Biochemist: Which surface does this 68-residue minibinder cover on its target, a nuclear transport factor 2 family protein from Pseudomonadota?

The target sequence is: MMMNKQGNFMQANENKQIILNFMQLLGSNQIDKLTAFMHDDLTWIIPQDPKYSTMAGNRNKTQWIELYSSFLAKMPNGARYEVIGITAENDRVALEAESFADTPLGEFHNRYHFLFVFKDGKILTAKEYADSLFMYKFKQKNLDFFVRLIKNKWFK

The starting binder is: PSFDEKNMTPEEREEAIEFLKDLITKLNFAIDFWEEDEEGEKASPDAKFVRSLLKIAQAKLARLEAQQ

Predicted structure:
Amino acid sequence: MMMNKQGNFMQANENKQIILNFMQLLGSNQIDKLTAFMHDDLTWIIPQDPKYSTMAGNRNKTQWIELYSSFLAKMPNGARYEVIGITAENDRVALEAESFADTPLGEFHNRYHFLFVFKDGKILTAKEYADSLFMYKFKQKNLDFFVRLIKNKWFK
Amino acid sequence: PSFDEKNMTPEEREEAIEFLKDLITKLNFAIDFWEEDEEGEKASPDAKFVRSLLKIAQAKLARLEAQQ
């Protein structure tokens, strides 16, 4: 017999709350506490082409912490996250979120969709999609600024 | 801004110094943020460009600060 609908609803709602707590800690720079949410067999997936993105690939817990710590260290005032929408069913949580960080090159404001799969009350997999066009344009816009600086006799 | 290092007033020099410090901050961030994987011969043309501009900006800043 499958669990009744109330038991399934309570499990999905519990998983949803776990993700909300995870996102709060992510935004508060408490990186050492984030592994408590993660299954020992965690796989964090950023399904981008590694030819174009240094963030691309599959990472275990330790590797993901290294990646996120490096990202956060580049942001002089840290990063803030907003949860836009969250939906949970069975062992899955789908999250829509945005990030905000000030940088010397302008505001870093990206948009994300995640799919989390749970096991034993912990995140077993996380698949992260982000706005790749934003990342591309952020780099290109600032490169164009540096090119214009050369043409304006500053370094002739 | 266009700067003539040989004919700067003290006020123009201070303005140029502030501009160069800000530029160096931006160049360092760009290198760190964009270029996590390669340096030297294997760096992309964009990475090589930004690094060369950083060297030029640092040299100009050092010269102007020495004139104070």

Structural biologist: Its two helices cover a largely hydrophobic surface, running from the target's Lys74 and Pro104 across Phe138 and Phe146 to Trp154 and Phe155. The structures and binding outcomes are all predictions, with no measurements behind them.

Biochemist: What happens when the binder takes Thr25 to Val, Trp34 to Phe and Phe49 to Met?

Structural biologist: Predicted affinity is much higher, and this mutant becomes the current lead. Val25 stays against the target's Pro104. Phe34 keeps target Lys139 and exchanges Leu143 for Leu105 and Phe138, while Met49 leaves Leu143 but retains Phe146, Val147 and Ile150. The smaller ring at 34 may settle better among hydrophobic neighbors, though no mutation can take the credit alone.

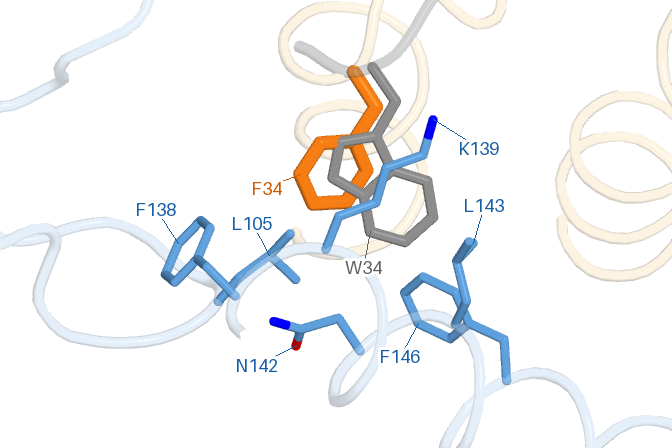
Trp34 to Phe near target Leu105, Phe138 and Lys139, with the old side chain gray, the new one orange and target residues blue. Here and below, any dashes link polar atoms that lie close in one sampled model; the text follows the consensus of the predictions, so the two can differ.

Biochemist: What about Leu20 to Tyr, Phe34 to Thr and Ile56 to Asp?

Structural biologist: Computed binding goes down sharply. Tyr20 adds a hydrogen bond to the target's Trp154 backbone, but Thr34 loses target Leu105 and Phe138, and Asp56 only grazes Phe155, where isoleucine rests. Lost hydrophobic contact probably outweighs the new bond.

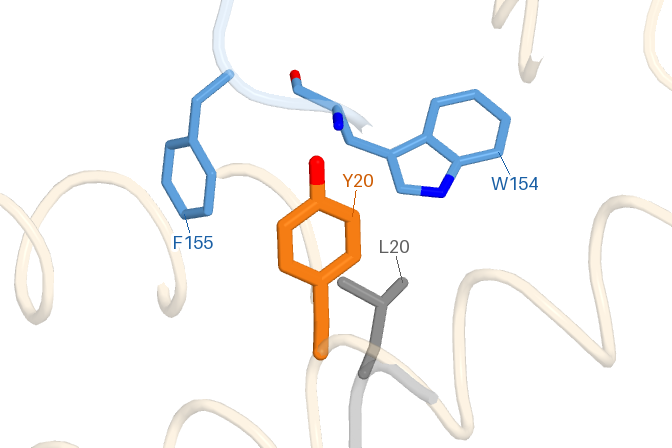
Leu20 to Tyr beside target Trp154 and Phe155.

Biochemist: And Leu53 to Phe alone?

Structural biologist: Predicted binding is greatly reduced. Leu53, in the binder's second helix, nestles among target Phe146, Leu149, Ile150 and Phe155. Phenylalanine gains Val147 but loses Leu149 and Phe155, suggesting that a rigid ring fits this space poorly.

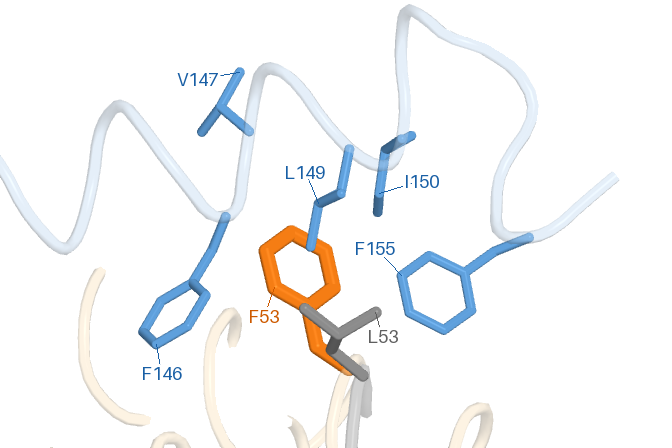
Leu53 to Phe among target Phe146, Val147, Leu149, Ile150 and Phe155.

Biochemist: How do Leu23 to Phe, Lys26 to Met and Leu53 to Ile fare?

Structural biologist: Predicted affinity is much lower. Phe23 keeps the same partners and Met26 adds target Phe145, but Ile53 loses target Leu149 and Phe155. Branching closer to the backbone may spoil the fit, although the other mutations could contribute.

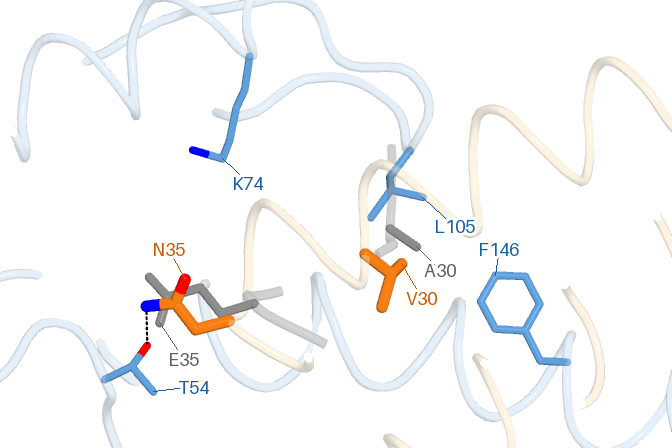
Ala30 to Val and Glu35 to Asn near target Thr54, Leu105 and Phe146.

Biochemist: What does Phe3 to Tyr do with Ala30 to Val and Glu35 to Asn?

Structural biologist: Computed binding goes down. Tyr3 still touches target Trp154, and Asn35 preserves the hydrogen bond to target Thr54. Val30 adds target Leu105 while the binder's Phe34 loses it, so valine may be crowding its neighbor.

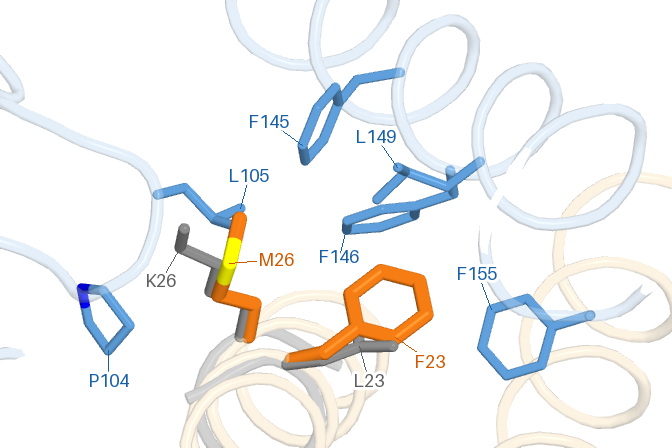
Leu23 to Phe and Lys26 to Met near target Pro104, Phe145, Phe146 and Phe155.

Biochemist: Suppose the mutations are Asp32 to Lys, Ser52 to Arg and Leu53 to Glu?

Structural biologist: That set is computed to be strongly unfavorable. Lys32 retains only the backbone hydrogen bond to target Lys74, and Arg52 finds no lasting partner where serine brushes Ile150. Of leucine's target contacts, Glu53 keeps just Ile150, and a charge in such oily surroundings is probably costly.

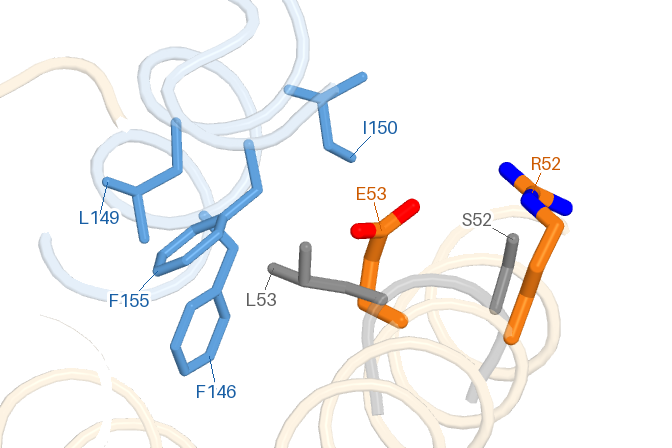
Leu53 to Glu and Ser52 to Arg near target Phe146, Leu149, Ile150 and Phe155.

Biochemist: And Glu35 to Phe alone?

Structural biologist: Predicted binding is improved, making this mutant the current lead. This binder loop residue gives up its hydrogen bond to target Thr54 and lies against Lys139 and Leu143, whose hydrocarbon portions plausibly suit a ring. The binder's Glu36 also switches its salt bridge from target Lys139 to Lys74, which may contribute.

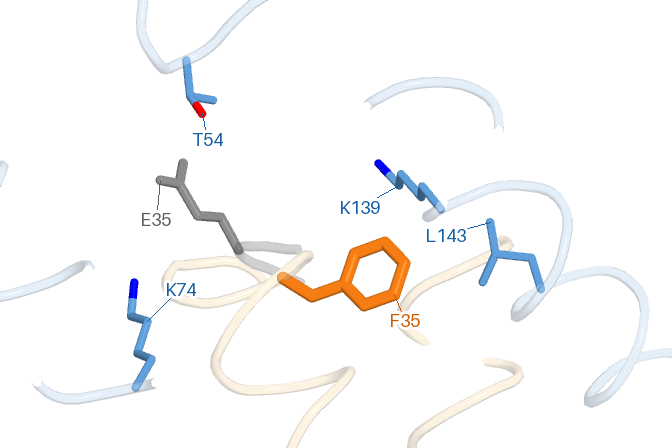
Glu35 to Phe with target Thr54, Lys74, Lys139 and Leu143.

Biochemist: From that lead, what about Phe3 to Lys, Leu27 to Gln and Phe29 to Tyr?

Structural biologist: Predicted affinity is far lower. Lys3 loses the ring's contact with target Trp154. Gln27 stays by target Phe146 and hydrogen-bonds to Asn142, while Tyr29 bonds to the target's Lys74 backbone. Polar groups must shed water to form such bonds, so they may not repay the lost hydrophobic surface.

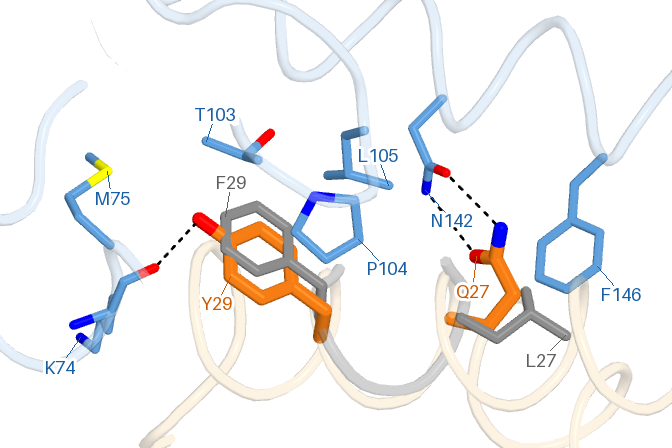
Phe29 to Tyr and Leu27 to Gln near target Lys74, Pro104, Asn142 and Phe146.

Biochemist: What comes of Phe34 to Met, Met49 to Phe and Leu53 to Phe?

Structural biologist: Computed binding drops steeply. Met34 trades target Leu105 and Phe138 for Leu143, and Phe49 adds target Val147. Here Phe53 keeps all of leucine's partners, so lost contacts at 53 cannot explain this result. Strain from the rings or the change at 34 might.

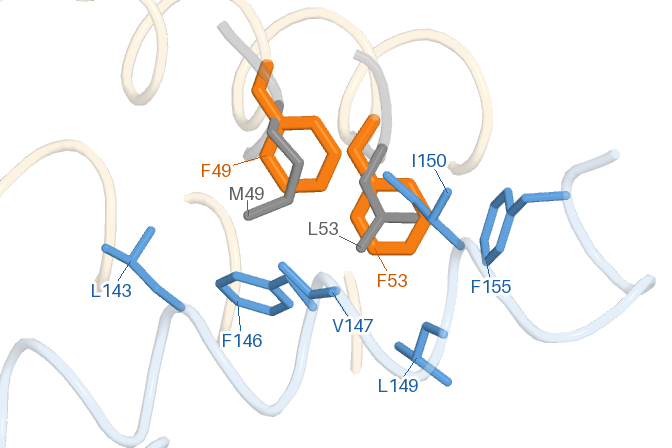
Leu53 to Phe and Met49 to Phe near target Phe146, Val147, Ile150 and Phe155.

Biochemist: How about Leu27 to Phe, Phe29 to Tyr and Lys60 to Arg?

Structural biologist: Predicted binding is much reduced. Phe27 reaches beyond target Phe146 to Leu149 and Phe155, and Tyr29 again bonds to the Lys74 backbone. Arg60 bonds to the target backbone at Trp154 and Lys156 but loses lysine's snug contact with Trp154 and Phe155. These mixed changes give no clear explanation.

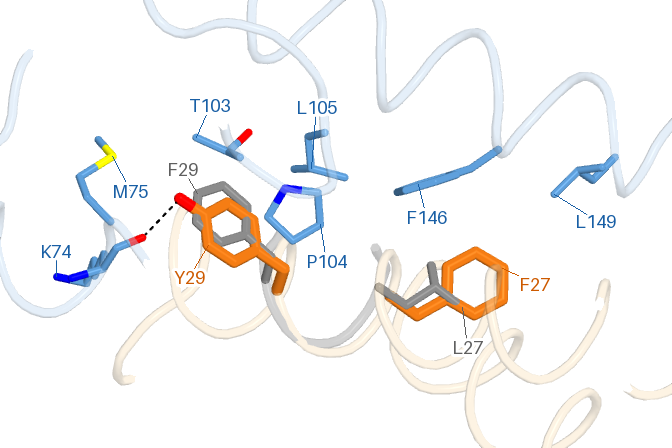
Phe29 to Tyr and Leu27 to Phe near target Lys74, Pro104, Phe146 and Leu149.

Biochemist: What does Asp46 to Ser do?

Structural biologist: Predicted binding is essentially unchanged, and the current lead keeps aspartate. Either side chain touches target Leu143, so the charge seems to matter little.

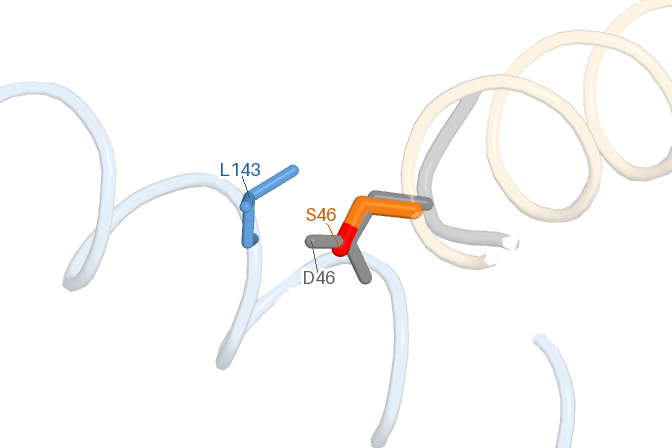
Asp46 to Ser beside target Leu143.

Biochemist: And Phe29 to Met, Leu53 to Val and Ile56 to Val?

Structural biologist: Predicted affinity is lower. Met29 and Val56 keep the same partners, but the shorter Val53 no longer reaches target Phe146 or Leu149, possibly leaving a gap.

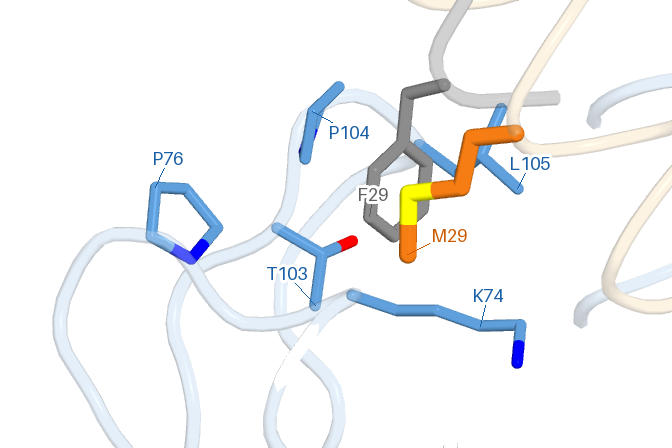
Phe29 to Met near target Lys74, Thr103, Pro104 and Leu105.

Biochemist: What about Leu27 to Tyr, Leu53 to Met and Leu64 to Phe?

Structural biologist: Together they are computed to be highly unfavorable. Tyr27 stays on target Phe146, Met53 loses target Leu149, and Phe64 gives up a glancing contact with Trp154. The binder's Pro1 and Glu5 also lose their hydrogen bonds to the target, as in many of these mutants, so the cause is hard to assign.

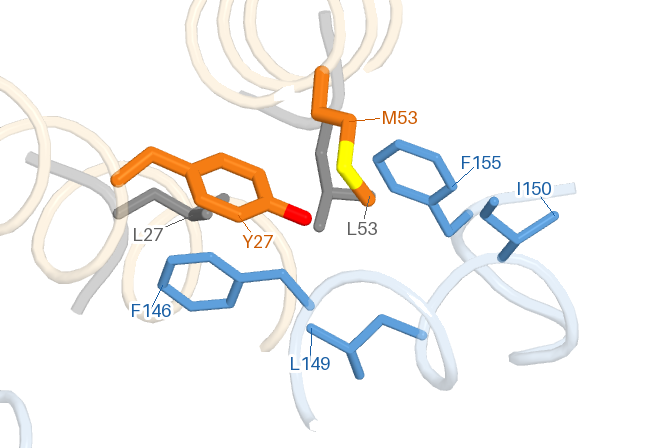
Leu53 to Met and Leu27 to Tyr near target Phe146, Leu149, Ile150 and Phe155.

Biochemist: How does the binder respond to Glu5 to Val, Lys26 to Phe and Phe33 to Gln?

Structural biologist: Computed binding goes far down, and the mutant cannot be placed reliably, so its contacts are unknown. In the current lead, Glu5 hydrogen-bonds to target Trp154, Lys26 lies along target Pro104 and Leu105, and Phe33 sits among target Phe71, Lys74, Met75, Phe108 and Phe138. A polar amide would plausibly suit that pocket badly, but its effect is not isolated.

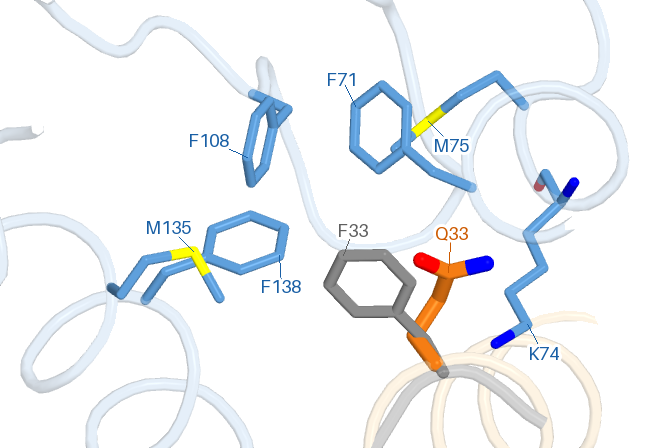
Phe33 to Gln, with the mutant laid onto the current lead's pose, among target Phe71, Met75, Phe108 and Phe138.

Biochemist: What happens with Leu53 to Trp?

Structural biologist: Predicted affinity is much lower. Like phenylalanine on its own, tryptophan picks up target Val147 and loses Leu149 and Phe155. Shape appears to matter more here than added hydrophobic bulk.

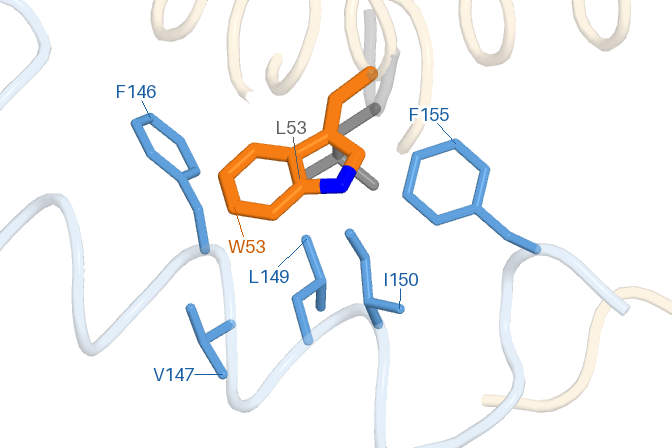
Leu53 to Trp among target Phe146, Val147, Leu149, Ile150 and Phe155.

Biochemist: And Phe29 to Trp?

Structural biologist: Computed binding stays about level, so the current lead stands. Trp29 keeps the target's Thr103, Pro104 and Leu105, bonds to its Lys74 backbone and adds Met75 and Phe138. The binder's Phe33 loses Phe138, however, so gains and losses may cancel.

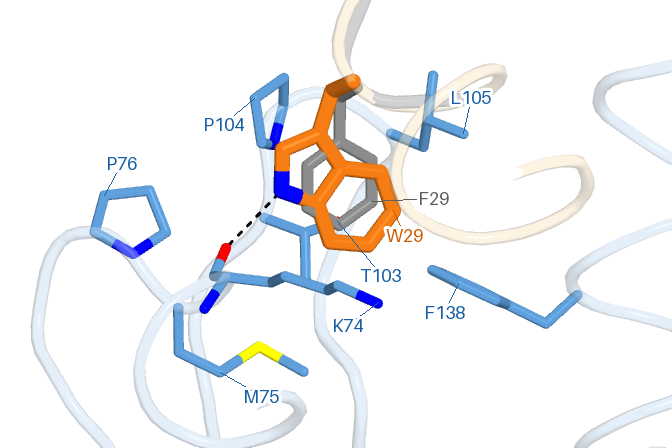
Phe29 to Trp near target Lys74, Met75, Pro104 and Phe138.

Biochemist: Which design comes out best overall?

Structural biologist: The one carrying Thr25 to Val, Trp34 to Phe, Glu35 to Phe and Phe49 to Met. Its predicted affinity is much higher than the starting binder's, and its interface is modelled with confidence.

Its sequence is: PSFDEKNMTPEEREEAIEFLKDLIVKLNFAIDFFFEDEEGEKASPDAKMVRSLLKIAQAKLARLEAQQ

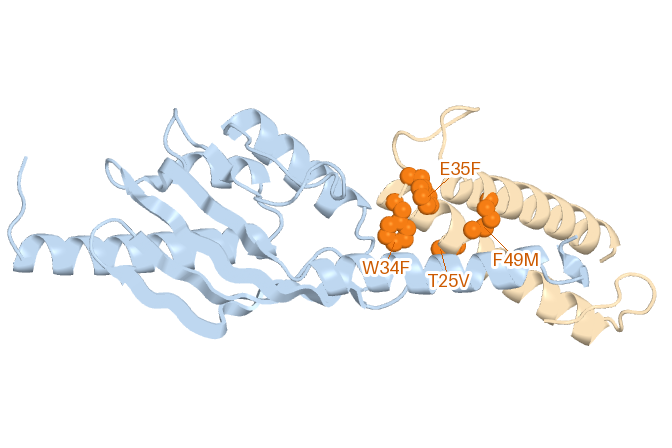
The final complex, with the target pale blue, the binder pale orange and side chains that differ from the start as orange spheres.

Biochemist: So what does this target want from a binder?

Structural biologist: The predictions favor hydrophobic side chains of fitting shape. At one end, the binder's Phe29, Phe33 and Phe34 cover the target around Lys74, Leu105 and Phe138, with tryptophan tolerated at 29. Phenylalanine is favored over glutamate at binder position 35, beside target Lys139 and Leu143. Val25, Phe34 and Met49 are supported only as a group.

Toward the other end, the binder's Phe19, Leu20, Leu23, Leu27, Leu53 and Ile56 cover the stretch from target Phe146 to Phe155, while its Phe3, Glu5 and Lys60 meet Trp154. Leucine is favored at 53: rings there sharply reduce predicted binding on their own, and the other replacements lose in combination with further mutations. The predictions argue against extra bulk at that position and, less directly, against trading hydrophobic contacts for polar or charged groups, even when a new hydrogen bond forms.